# Tuning a nanobody against a putative pre-16S rRNA nuclease

The target is a putative pre-16S rRNA nuclease from a Planctomycetota bacterium.

Target sequence: MGKLLGLDHGDKRFGIALSDAGKVIATPRRVVEGVAALWDAIGALVEEEDIEAIVLGLPLNMDGSEGPRARKVIEFSRELEKRTGLQVYFWDERLSSFEAESALSEAGVHGHKRKSKVDMVAAQIILQGYLNDLNEEPPVTQG

Starting nanobody, numbered sequentially along the chain: EVQLVESGGGVVQPGGSLRLSCVASRIGYRLKYVAWYRQTPGNQRDWLATILDSGSTVYADSVKGRFTVSRDNAKNTVYLQMNSLRPEDTALYYCRDDYYGYWGQGTLVTVSS

In silico complex, binder last:
């Protein structure tokens, strides 16, 4: 059984996080600049870390409507499936982004530090949110 | 043990319409994010459209304006309405739960000359 890879799709930067094999804890792994570097990084992780699937943040508007960015991310997810052969699952970033902003505010991180920290933690928060939900609604029952 | 089940496939003439349905086999499993794909022999599955639990939709350019995805949450069912069908739409059509990655077995659509 493999790990899950969490992915935060930015315009220029991509955040990467990994789960443990038990799919309980998400740990940040990398921030990568540029799509070519992203393909290289994901390719290496798939070979080295026994990745089973990818969890991709979905940047919806707060009312749940899709914007141009959500459409781009959904289209990107299909390229990602083609290139990696892995299934891509979505996680609604509205809750994850809210949690990231709230956690950084509680920790006293503001200004330019805040922007950098949000970029660094977003993939972890996306993946952790998915893992928390997964563990409440198990997808497979073993008899 | 969770499997999605597609239905509504069949043979239709060019320009015709079909409506496909997607349900989950497991009692109590709610569909959240559902995508439709299609596949021809020897090729990877092609994404067509996605519907979110909110009802928001995104379509591939190849089917925009011809295909409409919708959902009925009371029936826990997702639909793909296909209009103005063309011979190149002939394929095995799948739904997938983009949340946990469950697939169906597919339903065949043939657009005959």
């Amino acid at each position: 059984m493999g790990k899950l890879l969490g992915l935060d799709h930015g315009d220029k930067r991509f955040g990467i996080a990994l789960s443990d094999a038990g799919k309980v804890i998400a740990t940040p792994r990398r921030v990568v600049e540029g799509v070519a570097a992203l393909w290289d990084a994901i390719g290496a992780l798939v070979e080295e870390e026994d990745i089973e699937a990818i969890v991709l943040g979905l940047p919806l508007n707060m009312d749940g409507s899709e914007g141009p960015r959500a459409r781009k991310v959904i289209e990107f997810s299909r390229e990602l499936e083609k290139r990696t052969g892995l299934q891509v699952y979505f996680w609604d970033e509205r809750l994850s982004s809210f949690e990231a902003e709230s956690a950084l505010s509680e920790a006293g991180v503001h200004g330019h530090k805040r922007k950098s920290k949000v970029d660094m933690v977003a993939a972890q928060i996306i993946l952790q949110g998915y893992l928390n939900d997964l563990n409440e609604e198990p997808p497979v029952t073993q008899g | 043990e969770v499997q999605l089940v597609e239905s509504g496939g069949g043979v239709v003439q060019p320009g015709g319409s079909l409506r496909l349905s997607c349900v989950a086999s497991r009692i109590g499993y709610r569909l959240k994010y559902v995508a439709w794909y299609r596949q021809t022999p020897g090729n990877q599955r092609d994404w067509l459209a996605t519907i979110l639990d909110s009802g928001s939709t995104v379509y591939a350019d190849s089917v925009k304006g011809r295909f409409t995805v919708s959902r009925d949450n009371a029936k826990n069912t997702v639909y793909l309405q296909m209009n103005s069908l063309r011979p190149e739409d002939t394929a095995l059509y799948y739904c997938r739960d983009d949340y946990y990655g469950y697939w169906g077995q597919g339903t065949l659509v043939t657009v005959s000359s």

All structures here are computer models, and the effects on binding are predicted from their interfaces rather than measured.

## 1. Tyr33→Phe/Val58→Ile/Tyr100→Trp

Each candidate is compared with the reference, the best design so far, which at first is the starting nanobody. This one alters all three of the binder's CDR loops. In CDR1, Tyr33 rests against the target's Phe90. In CDR2, Val58 meets the target's Arg71 and Ile74, while Tyr100 in CDR3 hydrogen-bonds to the target's Asp133.

Together the changes are predicted to be tolerated, with little difference in affinity, and the reference stays. Phe33 keeps the Phe90 contact and adds the target's Asp92, Ile58 lies against its Glu66 and Ile74, and Trp100 trades the hydrogen bond for contact with its Leu134 and Pro139. Elsewhere, binder Asp61 gains a salt bridge to target Arg71, but binder Thr50 and Asp98 lose their polar links to target Arg78. Gains and losses may roughly cancel.

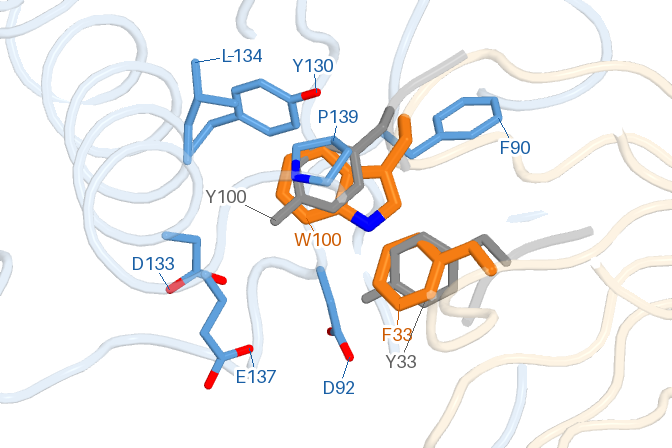
Tyr100→Trp and Tyr33→Phe near target Phe90, Asp92, Asp133, Leu134 and Pro139, with old side chains in gray, new ones in orange and target residues in blue. The close-ups each come from a single predicted structure, whose polar contacts are dashed; the text counts only contacts that most of the models share.

## 2. Ser54→Ile/Tyr59→Arg/Arg96→Tyr

In the binder's CDR2, Ser54 only grazes the target's Gly64, and Tyr59 has no consistent partner. Arg96 in CDR3 is much busier. Although close to the like charge of the target's Arg78, it forms a salt bridge with target Glu81 and hydrogen-bonds to Gln87 and the backbone of Val88.

Predicted affinity decreases sharply, and the candidate is set aside. It has no reliable modelled pose, so its new contacts cannot be read. Losing the arginine's polar network is a plausible cause, but the three changes cannot be separated here.

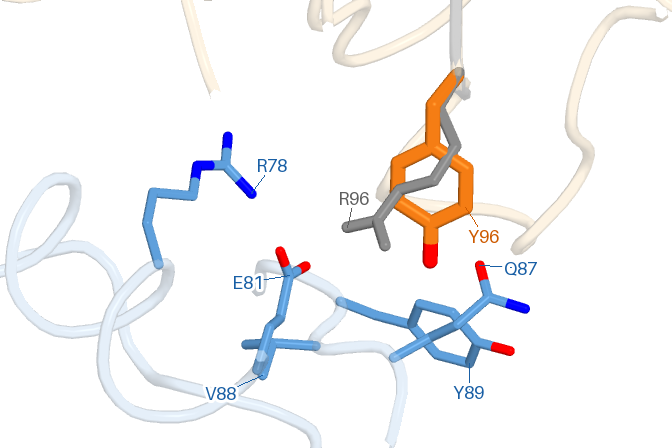
Arg96→Tyr, with the variant laid onto the reference pose, beside target Arg78, Glu81, Gln87, Val88 and Tyr89.

## 3. Tyr33→Gln

The binder's Tyr33 lays its ring against Phe90, on a strand of the target. Glutamine replaces that ring with a flexible side chain ending in a polar amide.

The change is predicted to diminish binding greatly and is not kept. No dependable pose emerges. In this reference, the aromatic contact may be support that the rest of the interface cannot spare.

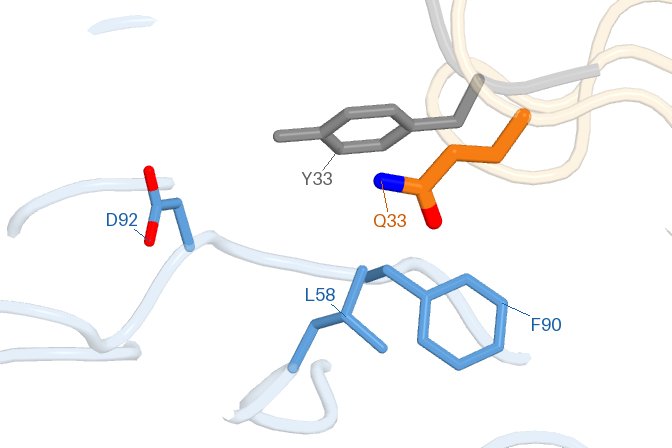
Tyr33→Gln beside target Leu58, Phe90 and Asp92.

## 4. Thr50→Val/Tyr59→Arg/Gly101→Tyr

Binder Thr50 hydrogen-bonds to Arg78 on a target helix. Tyr59 again has no steady contact, and Gly101 in CDR3 just brushes the target's Tyr89.

This combination is predicted to be very damaging, so the reference holds. The model cannot place the binder with confidence. Valine lacks threonine's hydroxyl, but candidate 1 lost the same hydrogen bond without an overall penalty. Crowding from a tyrosine in place of glycine is another possibility, and no single change can be blamed.

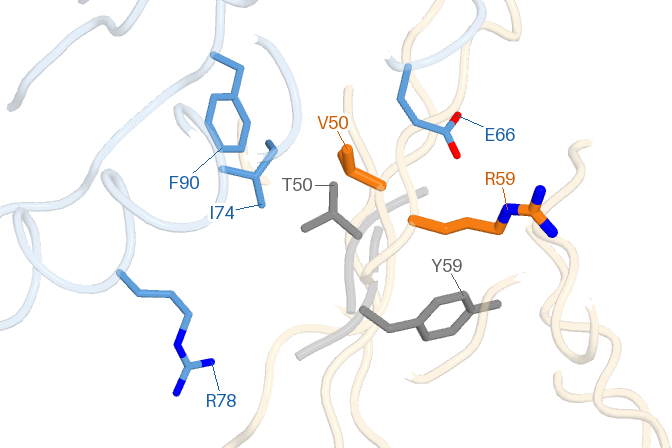
Thr50→Val and Tyr59→Arg with target Glu66, Ile74, Arg78 and Phe90.

## 5. Gly101→Asp

Here the binder's Gly101, which has only marginal contact with target Tyr89, is changed alone.

A large decrease in affinity is predicted, and the glycine stays. The candidate's pose is uncertain. Glycine takes little room and allows backbone angles that other residues resist, so CDR3 may need it for fit or shape. That would also be consistent with the tyrosine in candidate 4.

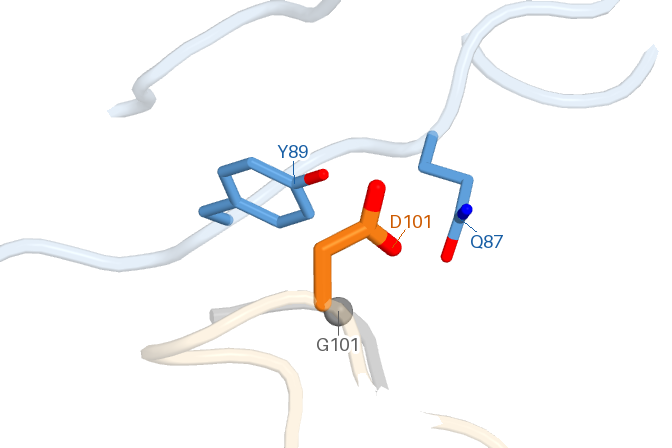
Gly101→Asp, with the variant laid onto the reference pose, near target Gln87 and Tyr89.

## 6. Lys32→Asp

Lys32, in the binder's CDR1, has no stable contact with the target. Aspartate shortens the side chain and reverses its charge.

The reversal is predicted to diminish binding severely and is dropped. No trustworthy pose results, and no lost contact explains the outcome. Because charges act at a distance, repulsion from the target's Asp133 is one possibility.

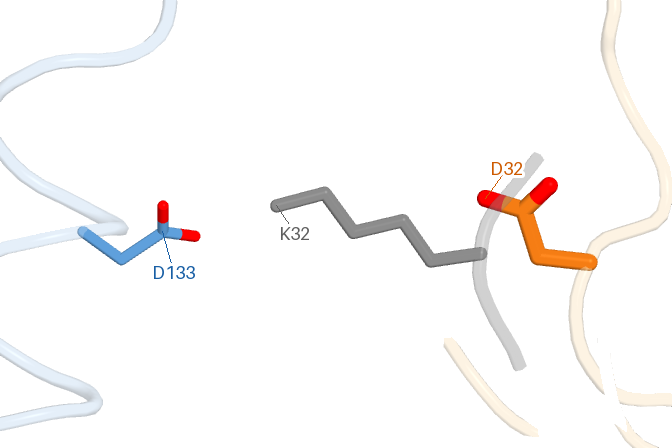
Lys32→Asp and the target's Asp133.

## 7. Arg96→Phe

This candidate changes only binder Arg96, the partner of the target's Glu81, Gln87 and Val88. Phenylalanine is also bulky, but it is uncharged and its ring offers no conventional hydrogen bonds.

Predicted affinity falls steeply, leaving the reference in place. The binder has no well-defined pose. Any relief from removing a positive charge near target Arg78 appears too small to repay the lost polar contacts.

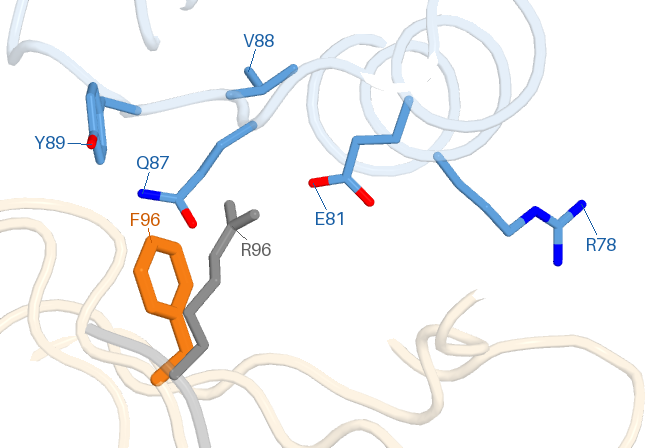
Arg96→Phe among target Arg78, Glu81, Gln87, Val88 and Tyr89.

## 8. Tyr33→Gln/Ser56→Ala/Tyr99→Phe

In the reference, binder Tyr33 touches target Phe90, Ser56 lies against target Glu66, and Tyr99 leans on target Trp91. The latter two changes each remove a hydroxyl.

The set is predicted to be damaging and is not carried forward. Again the pose is unresolved. The decrease is milder than with Tyr33→Gln alone, so the other changes may soften it, though neither is tested separately.

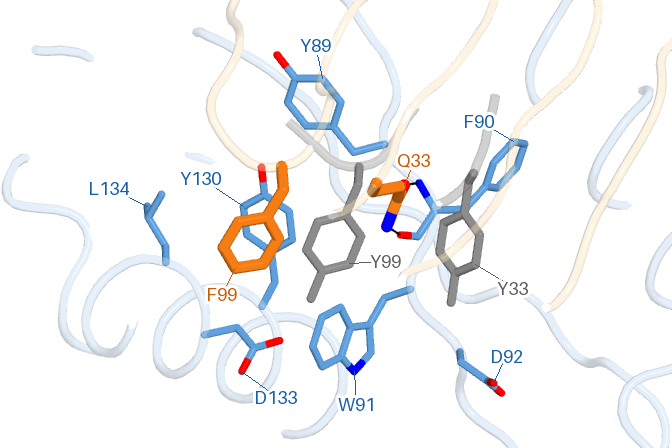
Tyr99→Phe and Tyr33→Gln with target Tyr89, Phe90, Trp91, Asp92, Tyr130, Asp133 and Leu134.

## 9. Arg96→Gly

Glycine removes the whole side chain of binder Arg96, and with it the reach to target Glu81, Gln87 and the Val88 backbone.

This is predicted to be highly damaging, and arginine is retained. The model finds no convincing placement. Since tyrosine, phenylalanine and glycine all accompany large predicted losses, excess bulk is an unlikely common cause. The site probably needs arginine's long reach, charge and hydrogen-bond donors.

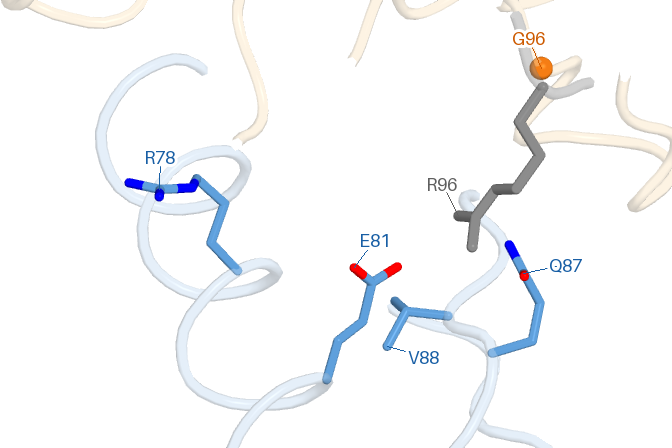
Arg96→Gly facing target Arg78, Glu81, Gln87 and Val88.

## 10. Tyr99→Arg

The binder's Tyr99, in CDR3, sits against the target's Trp91. The change swaps an aromatic ring for a long, positively charged side chain.

It is predicted to boost binding, and this candidate becomes the reference. Arg99 preserves the Trp91 contact, and its backbone now hydrogen-bonds to the target's Tyr130. Arginine can lie along an aromatic ring, and its charge may suit the nearby target Asp133, although no salt bridge is modelled in this candidate.

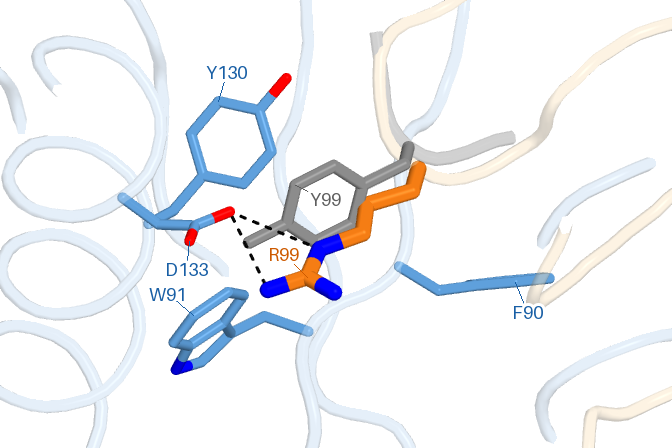
Tyr99→Arg with target Phe90, Trp91, Tyr130 and Asp133.

## 11. Thr50→Pro

In the new reference, binder Thr50 touches the target's Ile74 and hydrogen-bonds to its Arg78.

With proline there, predicted affinity decreases greatly, and the change is discarded. No pose can be trusted. Proline removes the hydroxyl, as valine did in candidate 4, and it also restricts the backbone and lacks an amide hydrogen. It may therefore distort the start of CDR2.

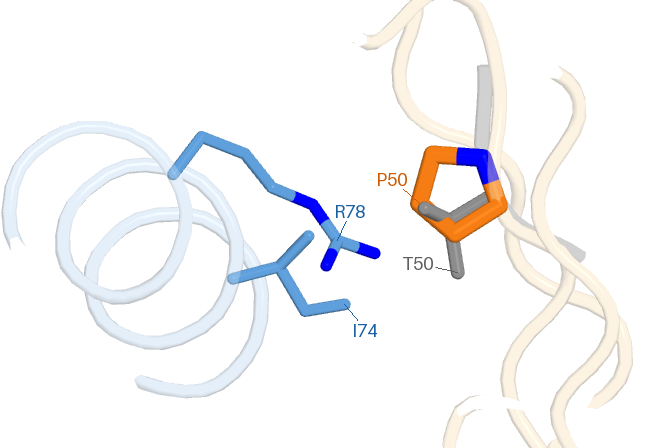
Thr50→Pro, with the variant laid onto the reference pose, near target Ile74 and Arg78.

## 12. Tyr33→Gln

The change from candidate 3 returns, now in a binder carrying Arg99. Here Tyr33 contacts the target's Leu58 and Phe90.

This time it is predicted to be strongly advantageous, and it joins Arg99 in the reference. The pose shifts, and Gln33 hydrogen-bonds to the backbone of target Phe90. The binder's framework residue Trp47 leaves target Arg78 for Ile74 and Phe90, while binder Lys32 gains a salt bridge to target Asp133. Binder Leu52 and Ser56 give up their respective contacts with target Ile74 and Glu66.

Only position 99 distinguishes this sequence from candidate 3. Arg99 may steady CDR3 enough for the binder to settle into an arrangement that Gln33 cannot secure with tyrosine or phenylalanine there. A substitution's value can depend heavily on the sequence around it.

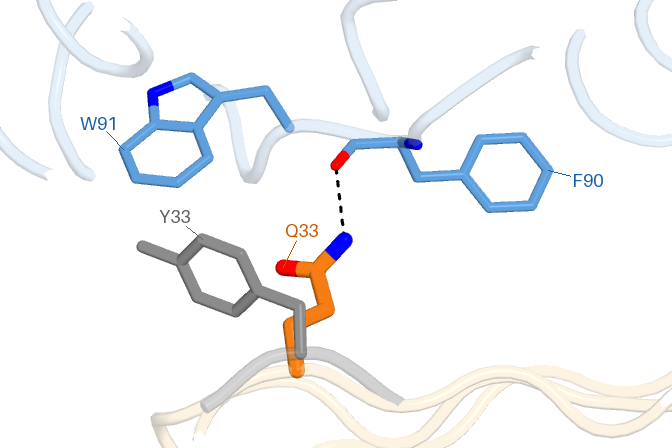
Tyr33→Gln, with the old binder laid onto the new pose, beside target Phe90 and Trp91.

## 13. Arg99→Lys

In the shifted pose, binder Arg99 lies against the target's Leu134 and Glu137 and forms a salt bridge with the latter. Its backbone hydrogen-bonds to target Tyr130. Lysine carries the same charge.

Even so, the swap is predicted to diminish binding substantially, and Arg99 stays. Lys99 keeps the Tyr130 and Leu134 contacts and bonds to the backbone of target Asp133, but loses Glu137. Binder Gly101 also loses its backbone hydrogen bond to target Tyr89, while Trp47 gains one to target Arg78. Charge alone seems insufficient, and arginine's longer reach and broad, flat tip probably matter.

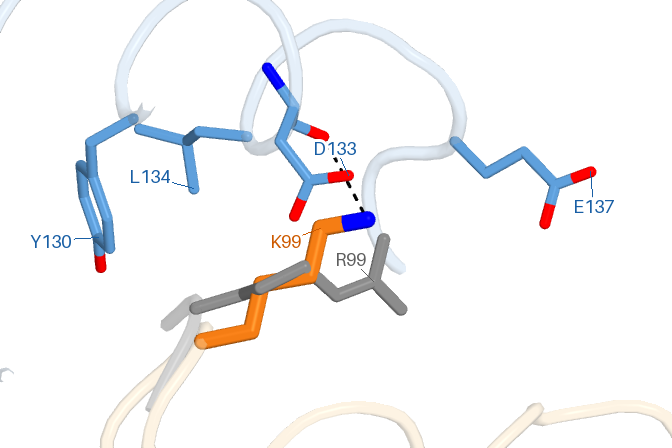
Arg99→Lys with target Tyr130, Asp133, Leu134 and Glu137.

## 14. Arg26→Ile

Arg26, in the binder's CDR1, rests on Val140 near the end of the target chain.

Isoleucine is predicted to be tolerated, with essentially unchanged affinity, so the reference is kept. Ile26 makes only glancing contact with Val140. This peripheral contact probably contributes little.

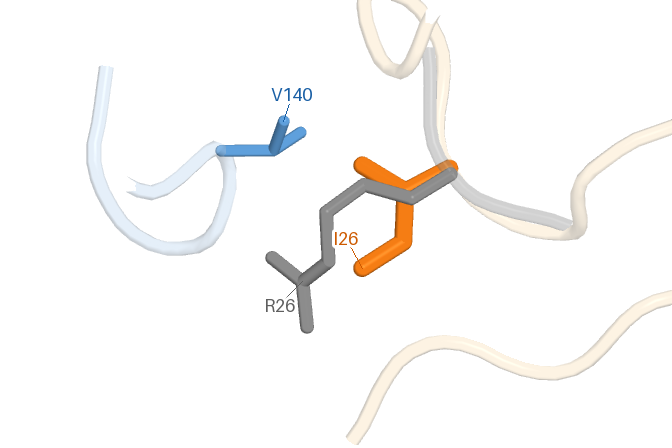
Arg26→Ile next to target Val140.

## 15. Arg30→Thr/Ser56→Glu/Asp98→Thr

Binder Arg30 skims the target's Glu137. Ser56 now sits against target Gly64 and hydrogen-bonds to target Arg94. Asp98 touches target Tyr89, and its backbone bonds to target Tyr130.

Predicted affinity drops heavily, and none of the changes is kept. The pose is too uncertain to interpret. Glu56 could pair with Arg94, but it might instead crowd the target's loop or repel its Glu66, and the branched Thr98 might disturb CDR3. Their separate effects are unknown.

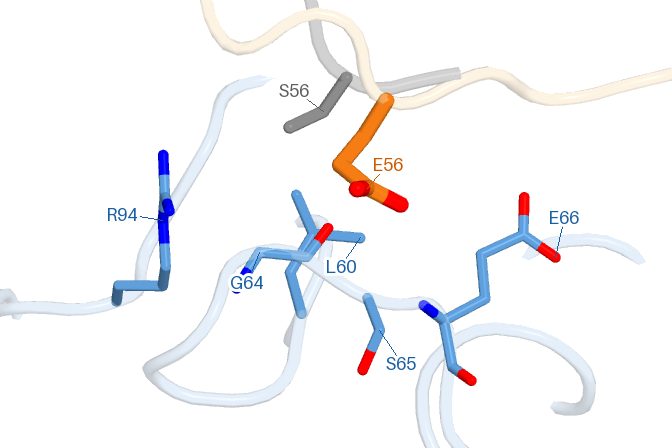
Ser56→Glu near target Leu60, Gly64, Ser65, Glu66 and Arg94.

## 16. Tyr29→Arg/Asp53→Ser/Tyr100→His

Binder Tyr29 has no lasting target contact, and Asp53 sits near the like charge of target Asp133. Tyr100 lies against target Leu134 and hydrogen-bonds to its backbone.

The trio is predicted to boost binding and becomes the reference. Arg29 also lacks a steady partner, Ser53 meets target Trp91, and His100 keeps the Leu134 contact without the hydrogen bond. Binder Leu52 gains contact with target Leu58 and Phe90, and Trp47 regains target Arg78, while binder Thr50, Gly101 and Trp103 each lose an interaction. Relief of the repulsion at position 53 is an attractive explanation, but no candidate isolates it.

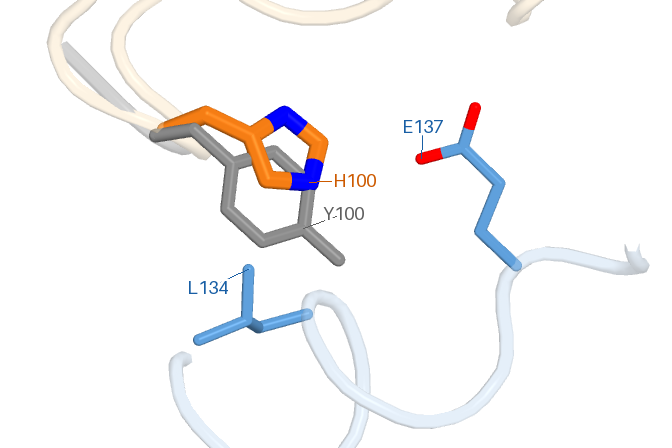
Tyr100→His beside target Leu134 and Glu137.

## The final design and what the target favors

Candidate 16 is the best design overall, with a confidently modelled interface and much higher predicted affinity than the start. It carries Tyr29→Arg/Tyr33→Gln/Asp53→Ser/Tyr99→Arg/Tyr100→His.

Final sequence: EVQLVESGGGVVQPGGSLRLSCVASRIGRRLKQVAWYRQTPGNQRDWLATILSSGSTVYADSVKGRFTVSRDNAKNTVYLQMNSLRPEDTALYYCRDDRHGYWGQGTLVTVSS

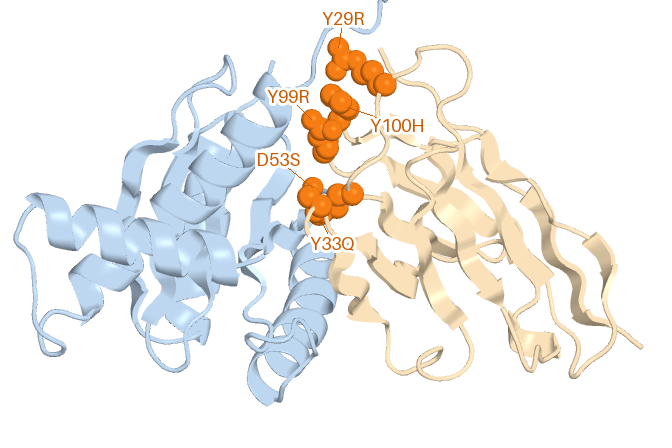
The whole final complex, with the target in pale blue, the binder in pale orange and side chains that differ from the start as orange spheres.

The predictions favor covering the target's Leu58, Ile74 and Phe90 with nonpolar side chains, here the binder's Trp47, Leu52 and Val58. Along the neighboring target strand they favor hydrogen bonds, from binder Arg96 to Gln87 and the Val88 backbone, and from binder Gln33 to the Phe90 backbone. That glutamine is favored only alongside Arg99.

Near the target's Asp133, the predictions favor positive charge, with binder Lys32 and Arg99 both forming salt bridges to it in the final model. Small neutral serines at binder positions 53, 54 and 56 meet target Trp91, Asp92 and Arg94, while a ring at position 100 covers target Leu134.

The predictions disfavor replacing binder Arg96, substituting lysine for Arg99, putting proline at 50, and introducing aspartate at 32 or 101. Position 26 appears more forgiving.